Changing a nanobody against a Bacillota thioredoxin

The target is a thioredoxin from Bacillota, a member of a family of small redox proteins.

Target sequence: MTLKKNILNVFLVIMIEEININQLEKLIENKEDFILQISLEQCPYCLELRSIEEDLVTENSITIYEYTVKTKNDNDIDYITSILPSLQYYPSIYKFTDGKFTNELDLSEWNDLEERLINWLDKNKIN

The site is mostly loops: E41 to C43, K70 to D74, L87 to Y90, and L107, S108 and W110. Strands contribute L40 and V69, while helices supply residues such as P44, Y45 and I77. The binder is a 113-residue nanobody, numbered sequentially along its chain rather than by an antibody scheme.

Starting binder: QVQLVESGGGLVQPGRSLRLSCAASGYIYRIQYMAWYRQAPGKQRELVASIFINGNTDYADSVKGRFTISRDNGKNTVYLQMNSLKPEDTAVYYCNVNVRLYWGQGTQVTVSS

Predicted starting complex, target first:
């Protein structure tokens, strides 16, 4: 069981919420703090990351908003590249603060991903 | 700095074949998807053929059975074999990597008598 319980705290899981471009635009317009994950359909690295995220246990509720790039009829990628011009590969994970990109988990290195993800989420958590 | 370099375009008669190549120069950490798009004058750019790193391919209906996409293992090169060319295939063909993240400058294909 990937969820931890103890007497003092309820450990929570990461919530992955798939969003469309309109929902992303609203998060930015409202100057929200959020974590954005960009994934690609048919992406083995994306499937591996999702498996790790689904098994993670955290001390706080964490929501990751996910936008999944599709290979056909995805005109919205132009908006994504306009707000994330450094996007080079999938998956990628970004922290937004006040509706602006401020930090990225370095997924160009795939070693120790579970530990690095936990540490990055803890450093960049929203509360 | 990454550059995508297309080659193999040209002027051909209907019914003939061309083979397009696209090589990535420079470093792309993770090539996960390679594709050919095309754009005819006055039209929107359209996906022609794509190949994922796992080997899965997809084709526009208008080119199925005539065009074949492939990639070179160990090299960052994608090919488009275009057989039985028609005047409707006339367009600038663009190489694309990682779903619209990297684009080449394009190579002209003209199918005309």
């Amino acid at each position: 069981m990937t969820l931890k319980k103890n007497i003092l705290n309820v450990f929570l899981v990461i919530m992955i919420e798939e969003i469309n471009i309109n929902q992303l635009e609203k998060l930015i317009e409202n100057k929200e703090d959020f974590i954005l994950q960009i994934s690609l359909e048919q992406c083995p690295y994306c499937l591996e990351l999702r498996s790790i995220e689904e098994d993670l246990v955290t001390e706080n509720s964490i929501t990751i908003y996910e936008y999944t790039v599709k290979t056909k009829n995805d005109n919205d990628i132009d908006y994504i590249t306009s707000i994330l011009p450094s996007l080079q590969y999938y998956p990628s994970i970004y922290k937004f603060t006040d509706g602006k990109f401020t930090n990225e988990l370095d997924l160009s290195e795939w070693n120790d991903l579970e530990e690095r993800l936990i540490n990055w989420l803890d450093k960049n958590k929203i509360n | 700095q990454v550059q995508l370099v297309e080659s193999g375009g040209g002027l051909v008669q209907p019914g003939r074949s061309l083979r397009l190549s696209c090589a990535a120069s420079g470093y792309i950490y993770r090539i996960q998807y390679m594709a050919w798009y095309r754009q005819a004058p006055g039209k929107q750019r359209e996906l022609v053929a794509s190949i994922f790193i796992n080997g899965n391919t997809d084709y526009a209906d208008s080119v199925k059975g005539r065009f074949t996409i492939s990639r070179d293992n160990g090299k960052n090169t994608v090919y488009l074999q275009m057989n039985s060319l028609k005047p409707e295939d006339t367009a600038v063909y663009y190489c694309n990597v990682n779903v619209r993240l990297y684009w080449g400058q394009g190579t002209q294909v003209t199918v005309s008598s």

All structures and binding outcomes here are computed, and none has been measured. Each round alters the binder and compares it with the baseline, the best design so far.

1. What happens when V99A shortens a side chain in CDR3? Result: the modelled interface improves, and A99 enters the baseline. Valine lay against target L40 and V69, whereas alanine meets Y90. The binder's Q32 and N98 lose contacts, so the gain is not simply more touching; a smaller residue may let the loop settle more comfortably.

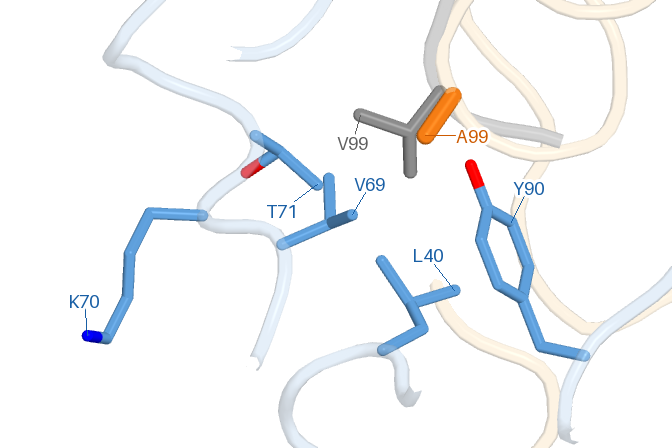
V99A beside target L40, V69 and Y90, with the old side chain gray, the new one orange and target residues blue. The close-ups each come from a single predicted structure, whose polar contacts are dashed; only those that persist from model to model count as bonds in the text.

2. How does the design respond to R30G/F52E, in CDR1 and CDR2? Result: predicted affinity falls sharply, and the baseline stays. Arginine touched target Y45, Y89 and W110 and hydrogen-bonded to the backbone of Y90 and L107, while phenylalanine rested on E41, Q42 and T71. The variant cannot be placed reliably. Losing a long side chain and putting an acid near target E41 could both hurt, but their effects cannot be separated.

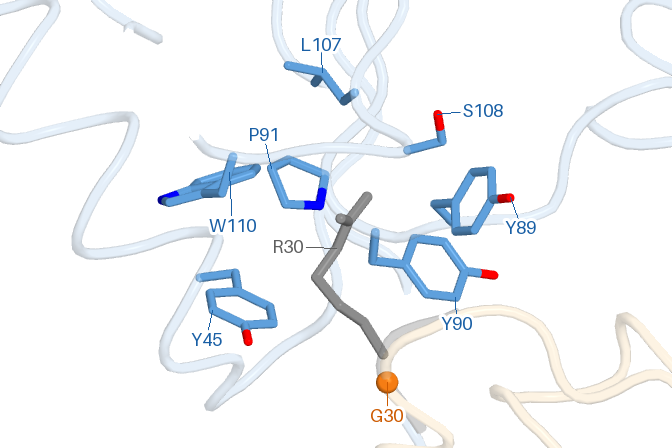
R30G with target Y45, Y89, Y90, L107 and W110.

3. What does R30W do in CDR1? Result: the modelled interface deteriorates, so arginine remains. Tryptophan lies against target Y89, Y90, L107, S108 and W110, but gives up Y45 and arginine's backbone hydrogen bonds. Binder Y29 also leaves target Y89. In this setting, the ring's packing apparently does not repay those losses.

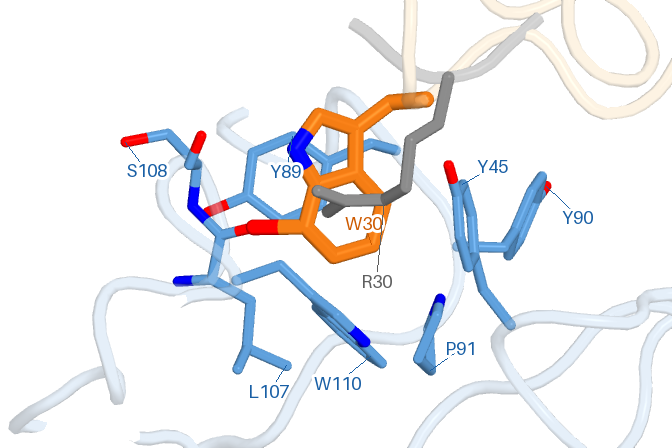
R30W among target Y45, Y89, L107, S108 and W110.

4. What comes of I53V/Y102K, in CDR2 and CDR3? Result: predicted affinity is essentially unchanged, and neither change is kept. Valine touches target P44 as isoleucine did. Lysine only grazes target Q88, whose backbone had a hydrogen bond to the tyrosine, while binder N98 gains contact with target Y90. These shifts may be minor or may cancel.

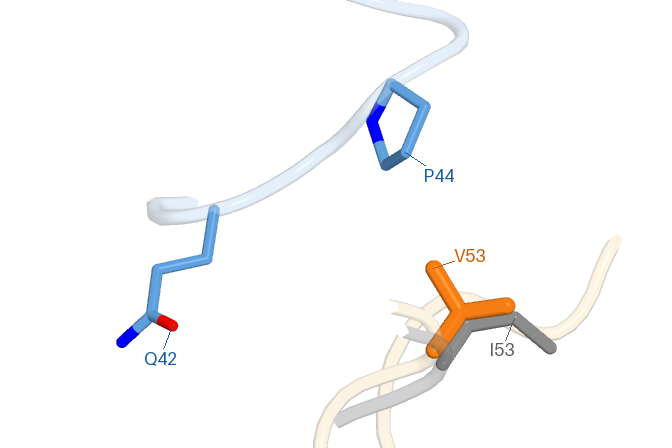
I53V next to target Q42 and P44.

5. How does R100N fare in CDR3? Result: predicted affinity falls, leaving the baseline in place. Arginine lay along target D74 and I77 and formed a salt bridge with D78. Asparagine retains only I77. Despite new hydrogen bonds from binder Q32 and Y37, a short polar side chain probably covers too little of this surface.

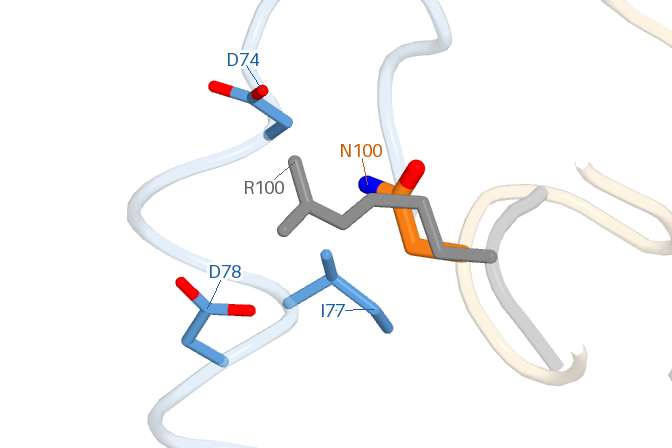
R100N facing target D74, I77 and D78.

6. And R100W, at the same position? Result: the modelled interface improves, and W100 joins A99 in the baseline. Tryptophan also gives up the salt bridge to target D78, but it spreads over N73, D74 and I77 and hydrogen-bonds to the K70 backbone. A broad ring with a hydrogen-bond donor seems to suit this patch better than a positive charge, even with acids nearby.

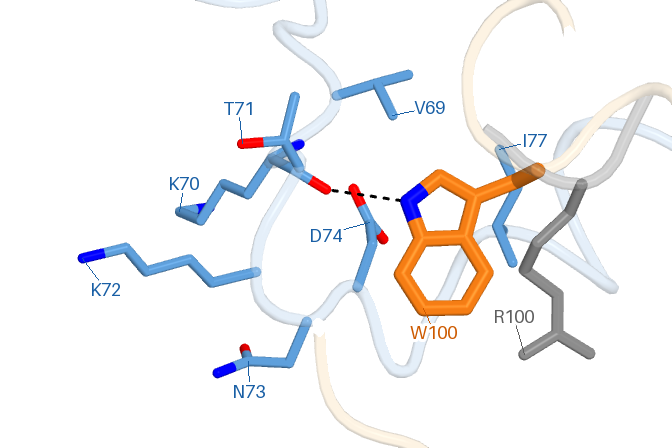
R100W alongside target K70, N73, D74 and I77.

7. With W100 present, what does A99V do? Result: the modelled interface deteriorates, and alanine is retained. Both residues touch target L40 and make a backbone hydrogen bond to Y90, and valine adds V69 and T71. However, binder Y33, L47 and F52 lose their respective contacts with target L40, T71 and C43. As in round 1, the extra bulk may disturb how neighbouring residues sit.

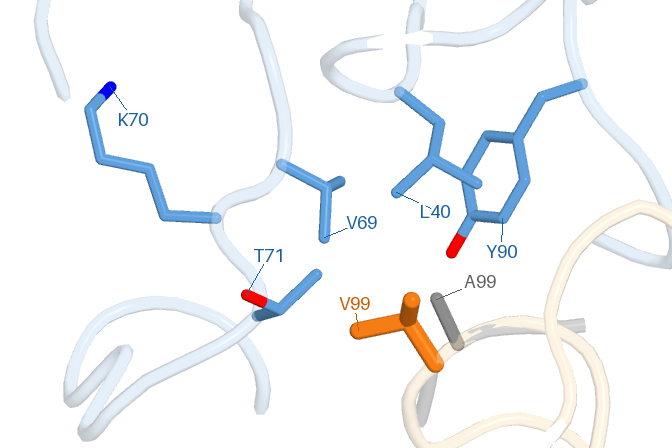
A99V near target L40, V69, T71 and Y90.

8. What follows from N54R in CDR2? Result: predicted affinity drops, so the change is set aside. Asparagine and arginine both rest on target P44, and the contacts do not explain the difference. Arginine brings a charge without finding a partner for it.

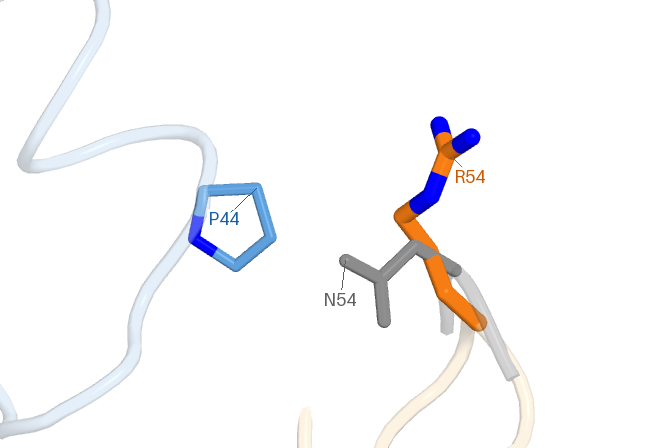
N54R beside target P44.

9. What about R30W/N54P, in CDR1 and CDR2? Result: predicted affinity rises, and both changes pass into the baseline. Tryptophan gives up arginine's hydrogen bonds to the backbone of target Y90 and L107, but keeps Y45 and Y89 and adds S108 and W110. Proline meets target Y45 where asparagine met P44. Unlike in round 3, W30 reaches Y45, so its value may depend on its surroundings. Since W100 has also arrived in the meantime, neither change can take the credit alone.

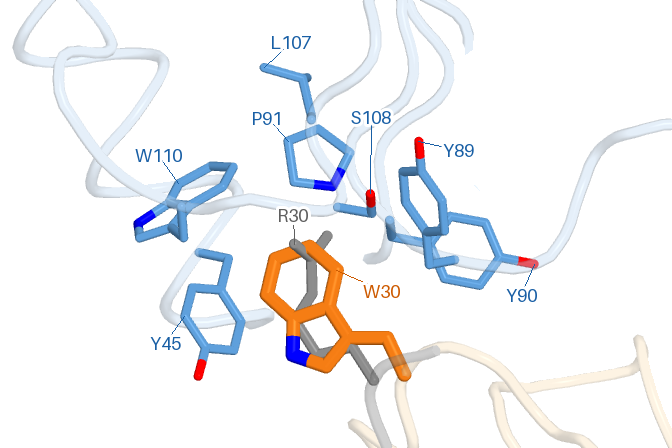
R30W with target Y45, Y89, S108 and W110.

10. Where does Y102Q, in CDR3, take the design? Result: the modelled interface deteriorates markedly, and tyrosine stays. It only brushed target Q88, and glutamine has no consistent target contact. So small a difference cannot account for the outcome. The ring might support the binder's own loop, although lysine was tolerated here alongside I53V in round 4.

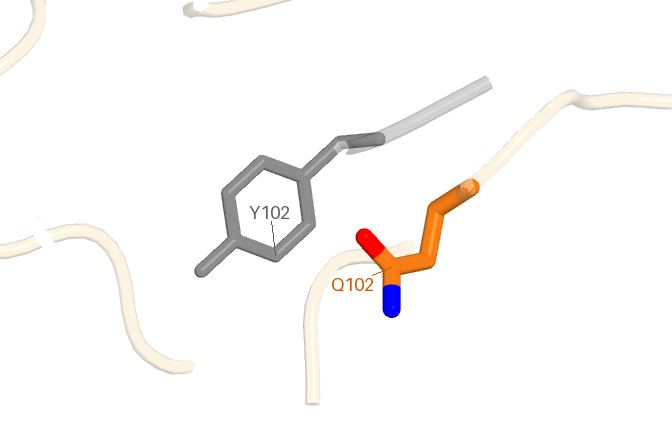
Y102Q, with the old binder laid onto the new pose and no target residue close enough to draw.

11. What is the effect of G55E/N98K, in CDR2 and CDR3? Result: predicted affinity falls steeply, and the baseline holds. Glycine skimmed target P44, and asparagine hydrogen-bonded to the backbone of Q88. The variant has no dependable pose. Glutamate may strain a turn that needs glycine, or lysine may be too long for its place; either or both could be responsible.

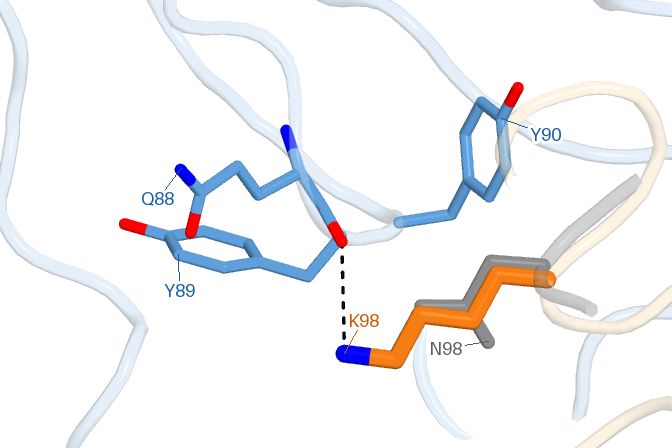
N98K near target Q88, Y89 and Y90.

12. How does W30S play out in CDR1? Result: the modelled interface deteriorates, so W30 is kept. Tryptophan spanned target Y45, Y89, S108 and W110, whereas serine makes only glancing contact with Q88 and Y89. This aromatic patch appears to need a side chain large enough to cover it.

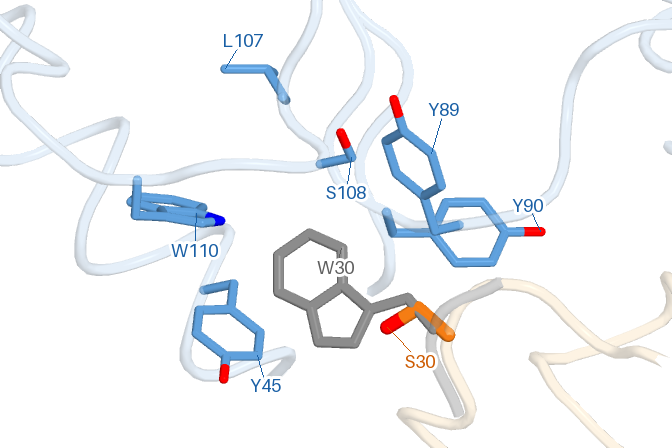
W30S among target Y45, Y89, S108 and W110.

13. What does N98V bring to CDR3? Result: predicted affinity declines, and asparagine remains. Valine sits against target Y89 and Y90, but its side chain cannot replace the hydrogen bond to the Q88 backbone. Binder Q32 also loses its packing on those tyrosines. A compact polar residue seems the better match.

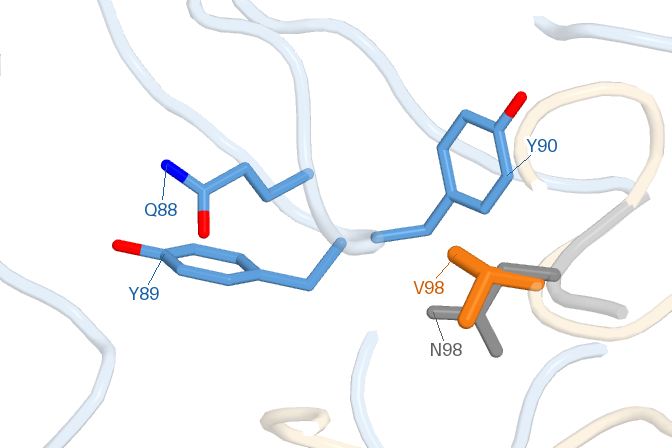
N98V beside target Q88, Y89 and Y90.

14. How does P54I compare in CDR2? Result: the modelled interface deteriorates, and proline keeps its place. Isoleucine touches target P44 instead of Y45, while binder Q32 loses target Y45 and binder Y33 loses target L40. Being nonpolar is apparently not enough here; proline's compact, rigid ring may help position the loop.

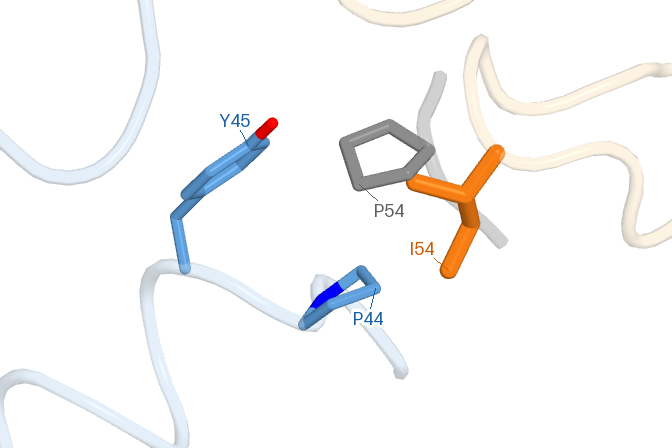
P54I next to target P44 and Y45.

15. What happens with Q32D in CDR1? Result: predicted affinity falls, so glutamine stays. Aspartate preserves the packing and backbone hydrogen bond to target Y90 but no longer reaches Y45 or Y89. Glutamine's greater length and lack of charge probably suit this cluster of tyrosines.

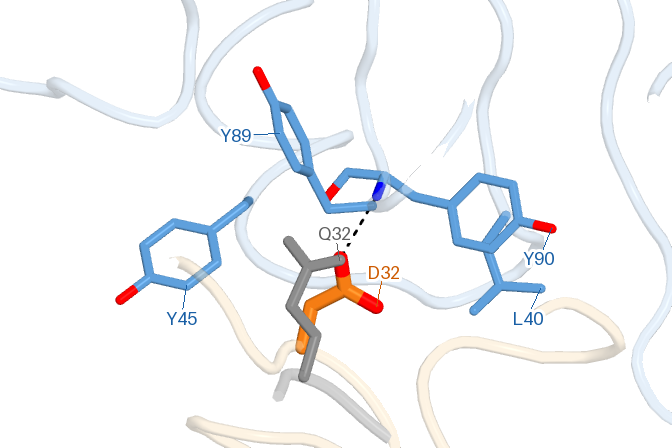
Q32D with target Y45, Y89 and Y90.

16. What does W100R do in the present CDR3? Result: the modelled interface deteriorates severely, and the baseline stands. Arginine touches target D74 and I77 and hydrogen-bonds to the D74 backbone, but tryptophan's contact with N73 and bond to the K70 backbone are gone. Binder Q32 also leaves target Y45. This agrees with round 6 and suggests that the ring anchors the loop.

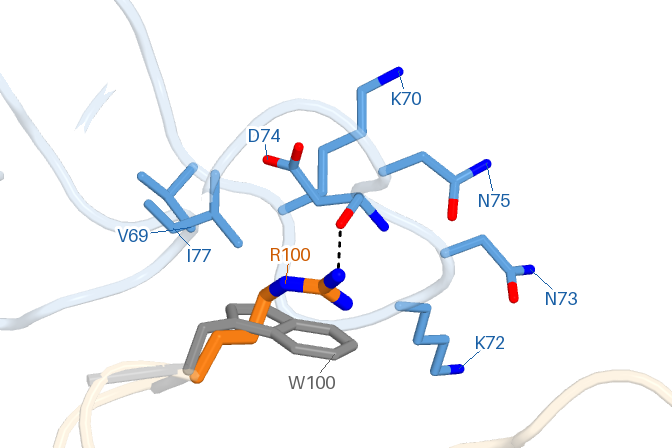
W100R facing target K70, N73, D74 and I77.

The best design overall comes from round 9 and carries R30W/N54P/V99A/R100W. Its modelled interface is confidently placed and far better than that of the starting binder.

Final binder: QVQLVESGGGLVQPGRSLRLSCAASGYIYWIQYMAWYRQAPGKQRELVASIFIPGNTDYADSVKGRFTISRDNGKNTVYLQMNSLKPEDTAVYYCNVNAWLYWGQGTQVTVSS

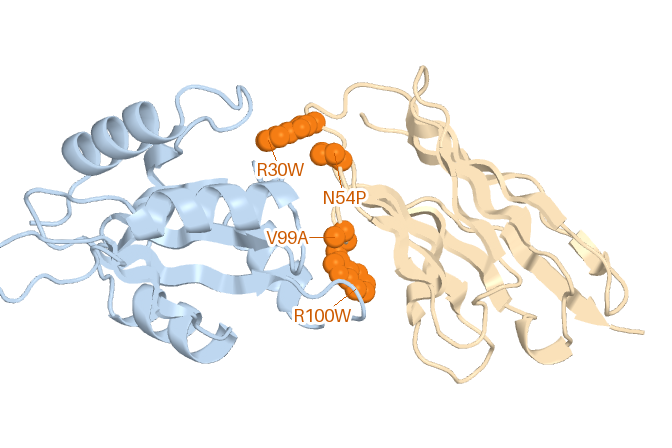
The whole final complex, with the target pale blue, the binder pale orange and side chains that differ from the start as orange spheres.

So what does this target want from a binder? In CDR3, the predictions favor tryptophan at 100, covering target N73, D74 and I77 and bonding to the K70 backbone. Beside it they favor a small alanine at 99 against target L40, and asparagine at 98 bonding to the Q88 backbone. Around target Y45, Y89 and Y90, they favor a neutral glutamine at 32 and a large side chain at 30, where tryptophan comes out ahead when accompanied by P54 and W100.

The final model also rests binder Y29 on target S108, Y33 on L40 and T71, F52 on L40 and Q42 to P44, and L101 on L87, Q88 and Y90, though no round changes any of these alone. The predictions argue against valine at 98 or 99, arginine or asparagine at 100, serine at 30, aspartate at 32, and arginine or isoleucine at 54. They also disfavor glutamine at 102, even though the tyrosine there makes little contact with the target.